# Side-chain replacements in a minibinder against a Bacillota response regulator

The target was a DNA-binding response regulator from Bacillota.

Target sequence: MRKMVLDMQSGIHAHNMERMLMQKLEDYQVVISESPDSTAEWCKVHSPDVLLMEVKAYSPWMFSERMEIREKLRQSNPDCRIILFVDDESDYDLTEHVRQAKREGLIDAFLFGSVSENYFASVVDSV

Starting binder sequence: SRPRFSPQRLIDALAEGSGVDAFLEDLEQIAELAKGFSPEHKAQLERLRAENRPKVEARRAAQ

Predicted structure:
């Protein structure tokens, strides 16, 4: 059984993503974080295998704020894999920050909103 | 326990009609995932990449 903590800007999108992941993945549990402020503590409590965080161009979901959460997880949950998700990949600066973070080994994978659900699930399983 | 990731599952996912978006945006990540693939799985992936290349090129030209 693998566990994911999911931190999305929209609660509706979070629940939709949870349903998609539960449909496409076997032996997975998803716990939705209520807000970026609670995500690090949620990971301490739930000990997830994966943290998936949406990134936006505005607070409190900005790239820099997600990297702060990453730093906390490296302390409390060093084995937790980190995936960044960008729903609107037309934002070139944001998508390039995310690609660069992957190149530098700061995150384990990334996903954009345009990809198929089966590809999305395959990437989640890869980390 | 055994890793959950399957090269065939990724290849099958990319063979779907929406694979062009992944090849357009995620090419570098796909290449990294494929480093450990068998020669057969790498060949399957390259065939898919080649099949999608005209669609990717057309999408880039439209941007």
């Amino acid at each position: 059984m693998r566990k994911m903590v999911l931190d999305m800007q929209s609660g509706i999108h979070a629940h939709n993503m949870e349903r998609m992941l539960m449909q496409k993945l076997e032996d997975y549990q998803v716990v939705i974080s209520e807000s970026p402020d609670s995500t690090a503590e949620w990971c301490k409590v739930h000990s997830p295998d994966v943290l998936l965080m949406e990134v936006k161009a505005y607070s409190p979901w900005m790239f820099s704020e997600r990297m702060e959460i990453r730093e906390k997880l490296r302390q409390s949950n060093p084995d937790c894999r980190i995936i960044l998700f960008v729903d609107d990949e037309s934002d070139y600066d944001l998508t390039e920050h995310v690609r660069q973070a992957k190149r530098e080994g700061l995150i384990d994978a990334f996903l954009f909103g345009s990809v198929s659900e089966n590809y999305f699930a395959s990437v989640v399983d890869s980390v | 326990s055994r890793p959950r990731f399957s090269p065939q599952r990724l290849i099958d996912a990319l063979a779907e009609g929406s694979g062009v978006d992944a090849f357009l945006e995620d090419l570098e990540q796909i290449a990294e995932l494929a480093k450990g693939f068998s020669p057969e799985h790498k060949a399957q992936l390259e065939r898919l990449r080649a099949e999608n290349r005209p669609k990717v090129e057309a999408r880039r030209a439209a941007q």

All structures and binding outcomes described here were predicted computationally, and none was measured.

## 1. Arg4Ile

Weaker binding was computed for Arg4Ile than for the starting binder, which served as the initial reference. From a binder loop, Arg4 had formed a salt bridge with target Asp125, hydrogen-bonded to the backbone of target Glu26 and rested against target Tyr28 and Arg2. Isoleucine made no stable contact, and the binder's own Arg2 now lay near target Arg2. The interactions of Arg4 apparently outweighed any repulsion it felt from that target arginine.

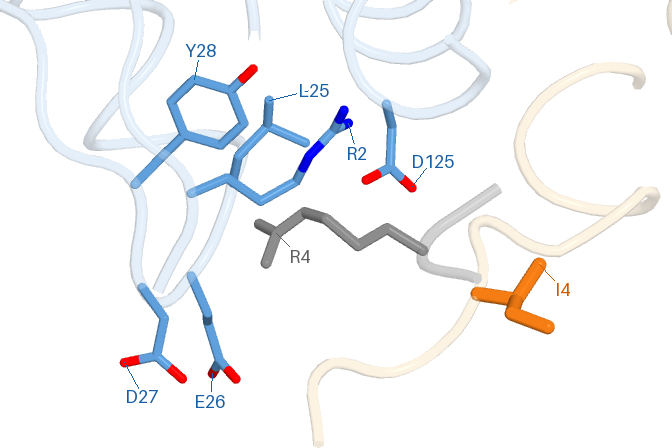
Arg4Ile, with the old side chain in gray, the new one in orange, and target residues including Arg2, Glu26, Tyr28 and Asp125 in blue. Each close-up shows one of several predicted models, with close polar atoms joined by dashes; the text follows the consensus of the predictions, so the two can differ.

## 2. Phe5Leu

With Phe5Leu, predicted affinity fell far below that of the reference. Phe5, in the same binder loop, had lain against Asp125 and Ser126 of a target helix. The leucine design could not be placed reliably on the target, so its contacts were unknown. The broad aromatic ring may have provided support that a smaller aliphatic group could not.

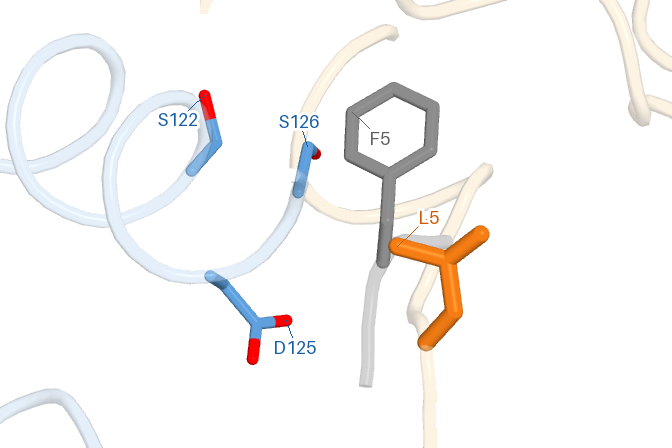
Phe5Leu beside target Ser122, Asp125 and Ser126.

## 3. Ile30Met

The next design carried Ile30Met. Its modelled affinity worsened sharply. Ile30, in the binder's third helix, had packed against target Tyr119, and with methionine no dependable binding arrangement emerged. Since both residues are hydrophobic, the compact, branched shape of isoleucine was probably what mattered.

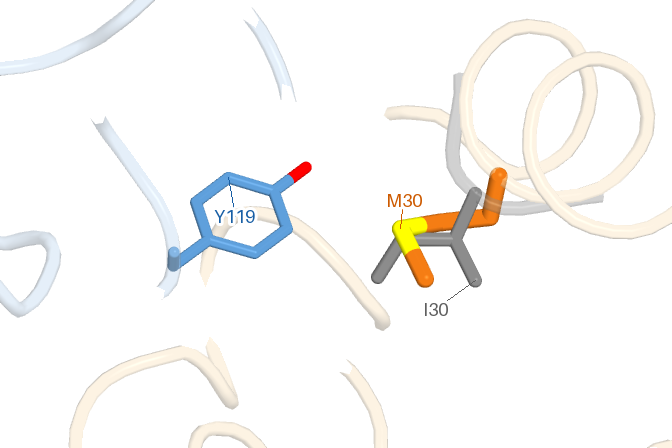
Ile30Met with target Tyr119.

## 4. Leu10Ile

The calculation for Leu10Ile gave much weaker binding. Leu10 had met target Tyr119 from the binder's first helix, whereas the position of the new design on the target was uncertain. Isoleucine has the same volume but branches closer to the backbone, which may have disturbed either the helix or its fit against the tyrosine ring.

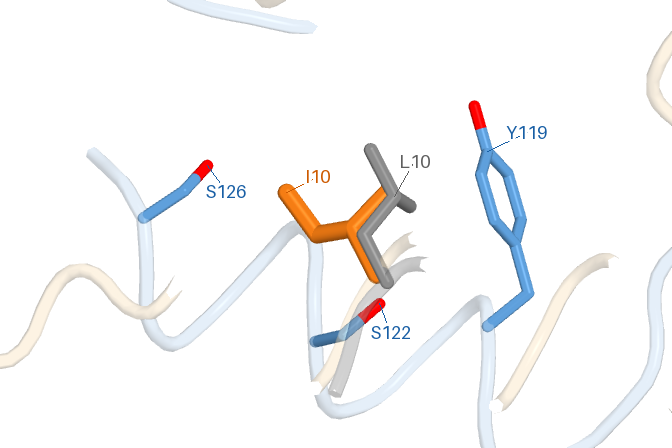
Leu10Ile near target Tyr119, Ser122 and Ser126.

## 5. Arg4Ile + Glu32Gln

For Arg4Ile + Glu32Gln, expected affinity was diminished relative to the reference. Binder Ile4 only grazed target Asp125, losing the arginine's salt bridge and hydrogen bond, and binder Arg9 also lost its salt bridge to that aspartate. In the binder's third helix, Gln32 hydrogen-bonded to target Lys102 where glutamate had formed an ion pair. Because Arg4Ile was already unfavorable alone, the effect of Glu32Gln remained unclear.

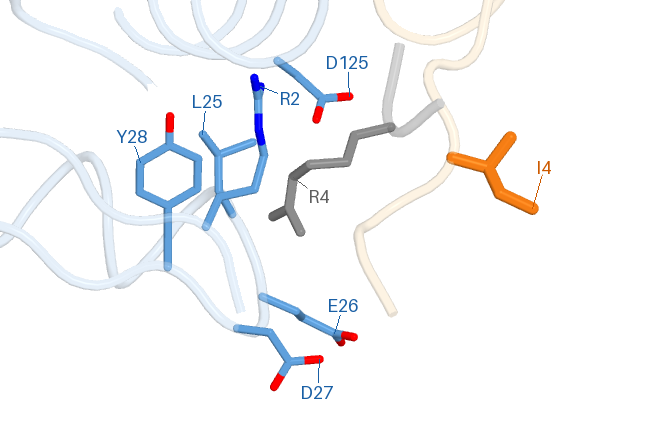
The Arg4Ile replacement of this pair, with target Arg2, Glu26, Tyr28 and Asp125.

## 6. Glu25Phe

Glu25Phe followed, and predicted affinity was roughly maintained. At this position in the binder's second helix, phenylalanine preserved the packing against target Glu89 and Phe112 and the backbone hydrogen bond to target Arg99. The salt bridge to Arg99 disappeared, as did the polar links from binder Arg4 to target Glu26 and Asp125. Packing by the ring may have offset these losses, but the replacement was not carried forward.

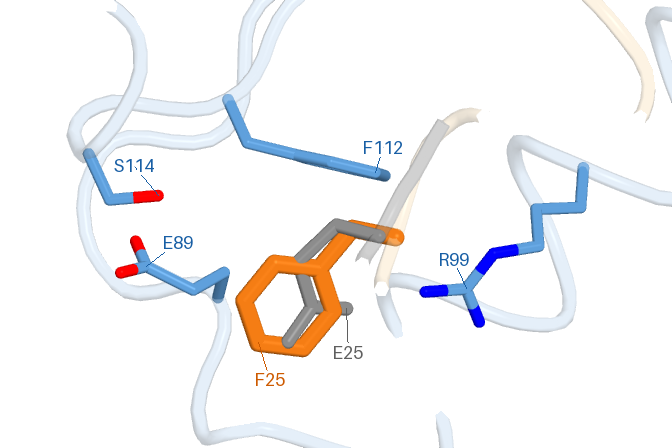
Glu25Phe among target Glu89, Arg99, Phe112 and Ser114.

## 7. Phe5Gln + Leu14Val

Binding was computed to be weaker for Phe5Gln + Leu14Val. In the reference, binder Phe5 touched target Asp125 and Ser126, while Leu14 in the binder's first helix touched target Tyr119. The altered complex was too uncertain for contacts to be assigned. Both replacements removed nonpolar surface, a plausible cause, although their contributions could not be separated.

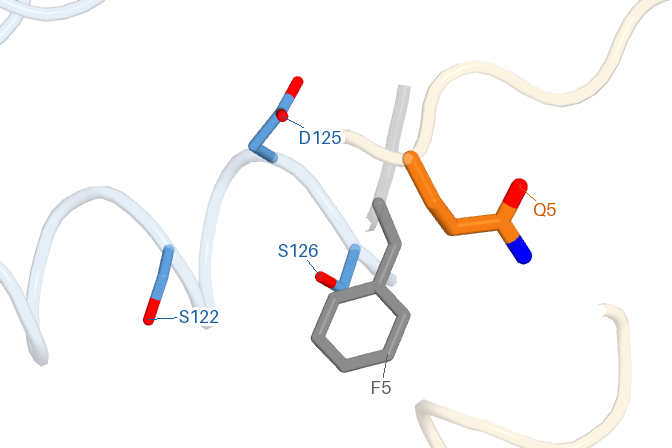
The Phe5Gln replacement of this pair, with target Ser122, Asp125 and Ser126.

## 8. Leu14Gly

Leu14Gly left modelled affinity greatly diminished compared with the reference. It removed the binder side chain that had leaned on target Tyr119, and no reliable placement was found. Glycine also makes a backbone more flexible, so a less stable first helix may have compounded the loss of packing.

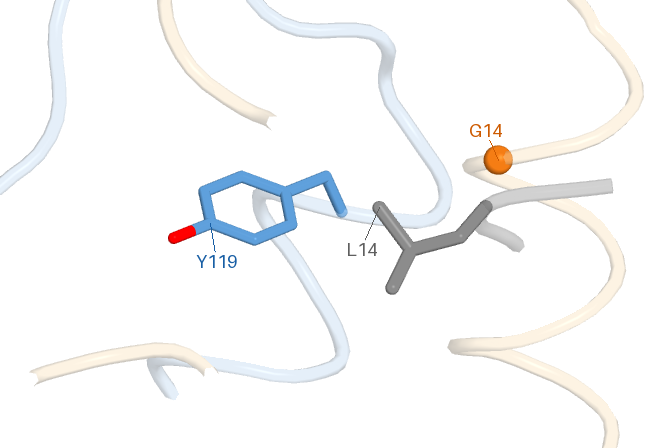
Leu14Gly beside target Tyr119.

## 9. Lys42Arg

Lys42Arg was introduced next. Predicted affinity improved, and this design became the reference. Position 42 lay in the binder's fourth helix, where neither lysine nor arginine made a persistent contact with the target. The contacts therefore did not explain the gain.

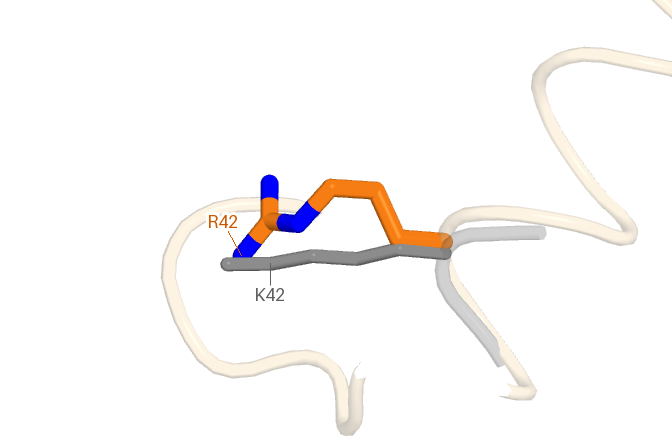
Lys42Arg, with no target residue close enough to be drawn.

## 10. Asp26Met

For Asp26Met, computed binding was weaker than for the new reference. Asp26, in the loop between the binder's second and third helices, had packed against target Phe110 and Tyr119 and hydrogen-bonded to the tyrosine. Methionine touched target Val115 and Tyr119 but gave up Phe110 and the hydrogen bond.

Nearby, binder Asp21, Ala22 and Glu25 lost their packing against target Ser114, Tyr119 and Glu89, respectively. New contacts elsewhere, including binder Leu10 with target Ser122, apparently did not compensate.

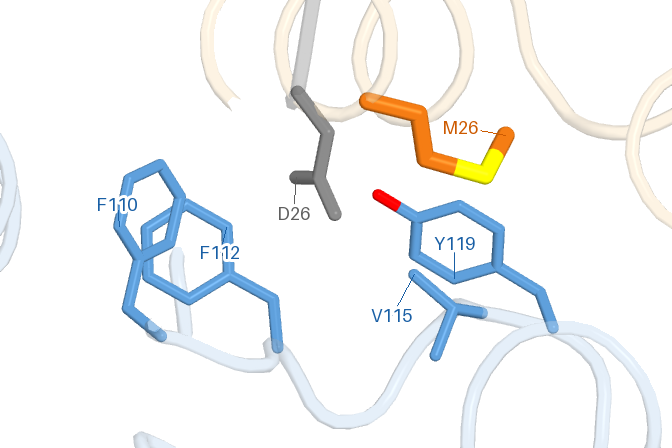
Asp26Met with target Phe110, Phe112, Val115 and Tyr119.

## 11. Asp26Met + Leu27Pro

With Asp26Met + Leu27Pro, expected affinity rose above that of the reference, and both replacements were carried forward. Binder Met26 again lacked the aspartate's hydrogen bond, but now lay against target Phe110 and Phe112 as well as Val115 and Tyr119, a largely nonpolar surface suited to its flexible side chain. Binder Ser18 also gained a hydrogen bond to the backbone of target Ser116.

Neither leucine nor proline at position 27, at the start of the binder's third helix, engaged the target steadily. Since Asp26Met alone had been unfavorable, proline probably acted indirectly, restricting the backbone so that methionine could settle against the aromatic rings.

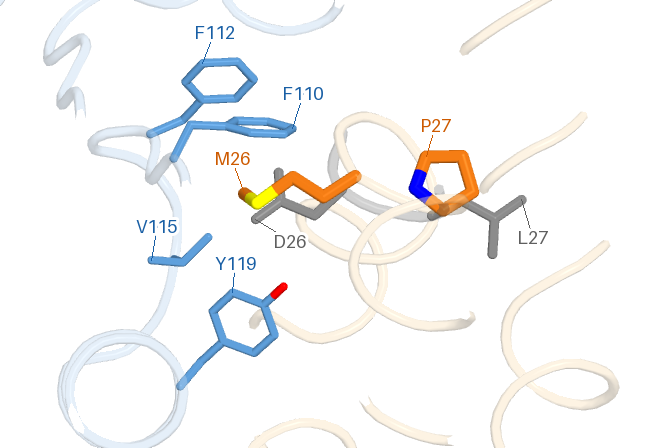
Asp26Met + Leu27Pro with target Phe110, Phe112, Val115 and Tyr119.

## 12. Ala13Glu

The following design contained Ala13Glu. Its modelled affinity worsened severely. Ala13, in the binder's first helix, had sat against target Asn118 and Tyr119, and the glutamate design had no well-defined position on the target. A site that accommodated a methyl group probably had little room for a longer, charged side chain.

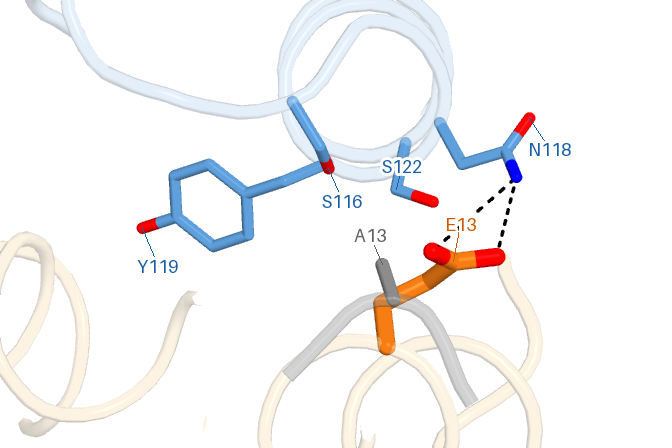
Ala13Glu near target Ser116, Asn118, Tyr119 and Ser122.

## 13. Ala31Glu

Tighter binding was computed for Ala31Glu, which was added to the reference. Neither the alanine nor the glutamate, in the binder's third helix, held a lasting contact with the target. An effect on the helix or on overall charge was conceivable, but the contacts offered no explanation.

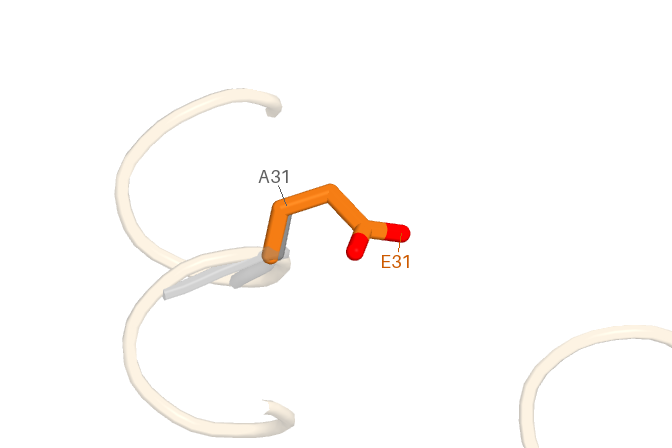
Ala31Glu, too far from the target for any of its residues to be drawn.

## 14. Ser18Asp

Ser18Asp lowered predicted affinity relative to the reference. Ser18, in the binder's second helix, had brushed the target loop formed by Ser114, Val115 and Ser116, whereas aspartate kept no consistent contact. A carboxylate is costly to remove from water, and these uncharged target residues may have offered too little in return.

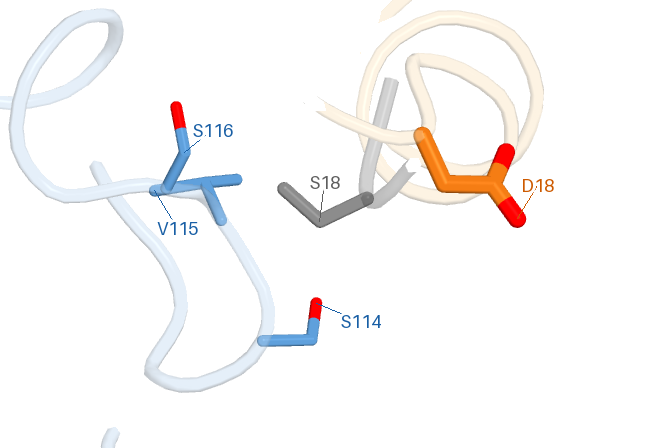
Ser18Asp beside target Ser114, Val115 and Ser116.

## 15. Met26Asp

Met26Asp restored the original residue, and expected affinity worsened. Binder Asp26 regained its hydrogen bond to target Tyr119 and still touched Phe110, but lost methionine's contacts with target Leu111, Phe112 and Val115. Binder Gln29 also ceased to pack against target Ala109, and binder Glu25 lay near the like charge of target Glu89.

Because binder Pro27 was still present, this comparison indicated that methionine itself contributed when proline was its neighbor, probably by covering more of the hydrophobic surface.

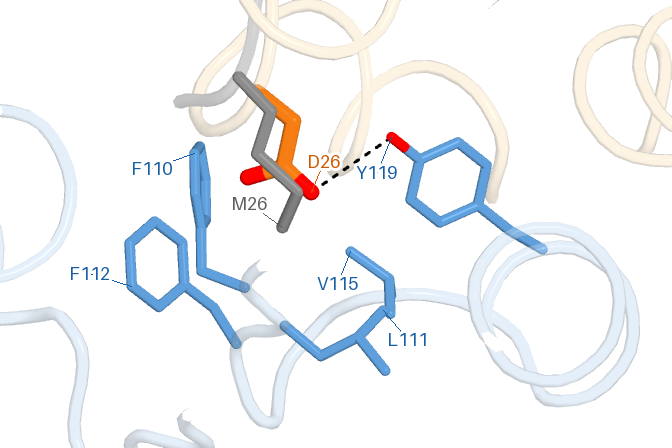
Met26Asp among target Phe110, Leu111, Phe112, Val115 and Tyr119.

## 16. Glu28Ile

The calculation for Glu28Ile indicated far weaker binding. Glu28, in the binder's third helix, had formed a salt bridge with target Arg103, while isoleucine found no stable partner on the target. The size of the loss suggested that this ion pair was important and that a nonpolar group could not substitute for it.

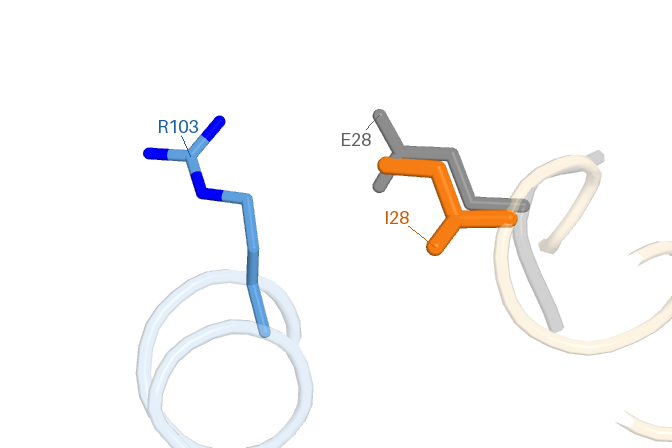
Glu28Ile with target Arg103.

## 17. Arg4His

With Arg4His, modelled affinity dropped far below that of the reference. Binder Arg4 had hydrogen-bonded to the backbone of target Glu26, packed against target Tyr28 and paired with target Asp125. Histidine made only glancing contact with target Asp27 and Asp125, and binder Arg2 came up against target Asp125 and the like-charged target Arg2. Shorter and mostly neutral, histidine, like isoleucine, seemed to lack the reach and charge that this site favored.

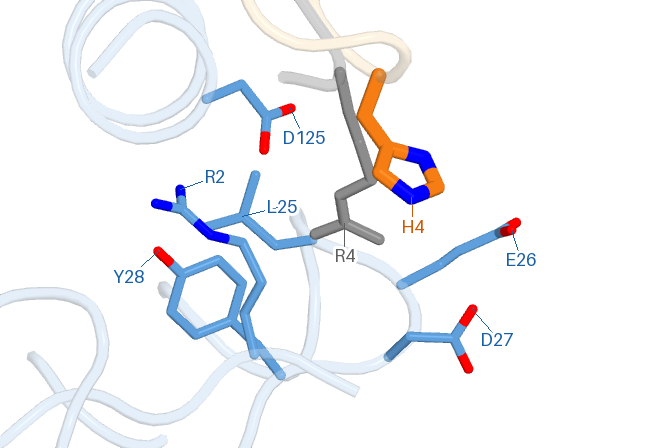
Arg4His near target Arg2, Glu26, Asp27, Tyr28 and Asp125.

## 18. Glu25Asp

Glu25Asp was then evaluated. Predicted affinity declined. The shorter binder residue kept the salt bridge and backbone hydrogen bond to target Arg99 and the contact with target Phe112. However, it no longer packed against target Glu89 and instead placed its negative charge near that carboxylate. Together with the tolerance of phenylalanine in the starting binder, this suggested that enough bulk to pack against Glu89 mattered, and that the salt bridge alone was insufficient.

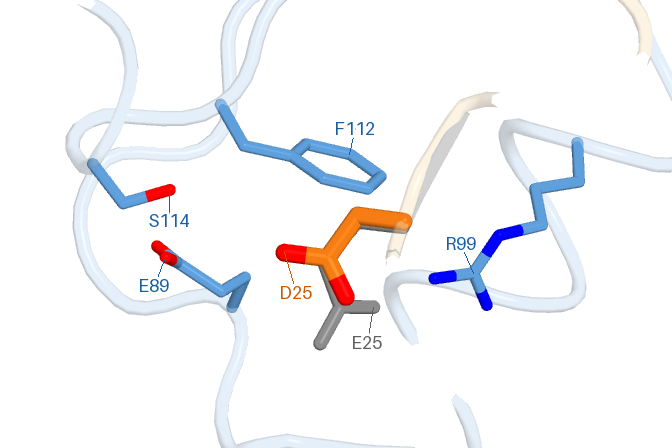
Glu25Asp with target Glu89, Arg99, Phe112 and Ser114.

## 19. Leu14Val

Much weaker binding was computed for Leu14Val. Valine still touched target Tyr119, as leucine had, but binder Glu16 lost its hydrogen bond to target Ser116. So small a change in contacts did not fully explain the outcome. Valine and glycine are both shorter than leucine and less favorable in helices, so each may have unsettled the binder's first helix and the loop after it.

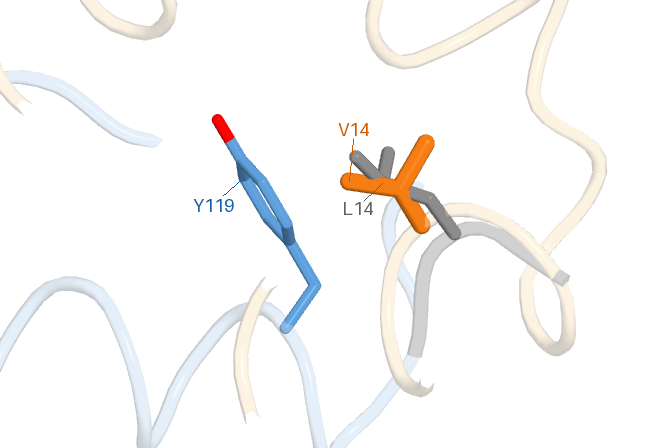
Leu14Val beside target Tyr119.

## The resulting binder and the preferences of the target

The best design overall was design 13, which combined Asp26Met + Leu27Pro + Ala31Glu + Lys42Arg. It was predicted to bind far more strongly than the starting binder, and its interface was modelled with confidence.

Final binder sequence: SRPRFSPQRLIDALAEGSGVDAFLEMPEQIEELAKGFSPEHRAQLERLRAENRPKVEARRAAQ

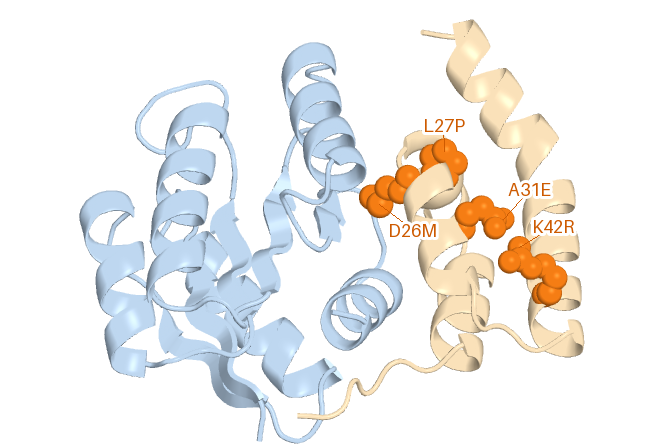
The whole final complex, with the target in pale blue, the binder in pale orange and the side chains that differ from the start as orange spheres.

The predictions favored a closely fitted nonpolar surface around target Tyr119, supplied by binder Leu10, Ala13, Leu14 and Ala22. Methionine at binder position 26 extended this packing over target Phe110, Leu111, Phe112 and Val115, but was preferred only with proline at 27. Phenylalanine was favored at binder position 5, against target Ser126. Isoleucine was favored over methionine at 30 in the starting binder, although it was not among the final contacts.

Around this center, the predictions favored long side chains of complementary charge, most clearly binder Arg4 with target Asp125 and binder Glu28 with target Arg103. Binder position 25 accepted glutamate or phenylalanine. Salt bridges from binder Arg9 and Glu32 to target Asp125 and Lys102, respectively, were also present, as were hydrogen bonds from binder Glu16 and Gln29, but none of these residues was varied alone. Binder Glu31 and Arg42 were favored for reasons that the contacts did not reveal.

The predictions argued against shortening or reshaping the binder's hydrophobic residues at 5, 10, 14 and 30, even conservatively. They also disfavored acidic side chains at 13 and 18, the shorter aspartate at 25, and removal of the charges at 4 and 28.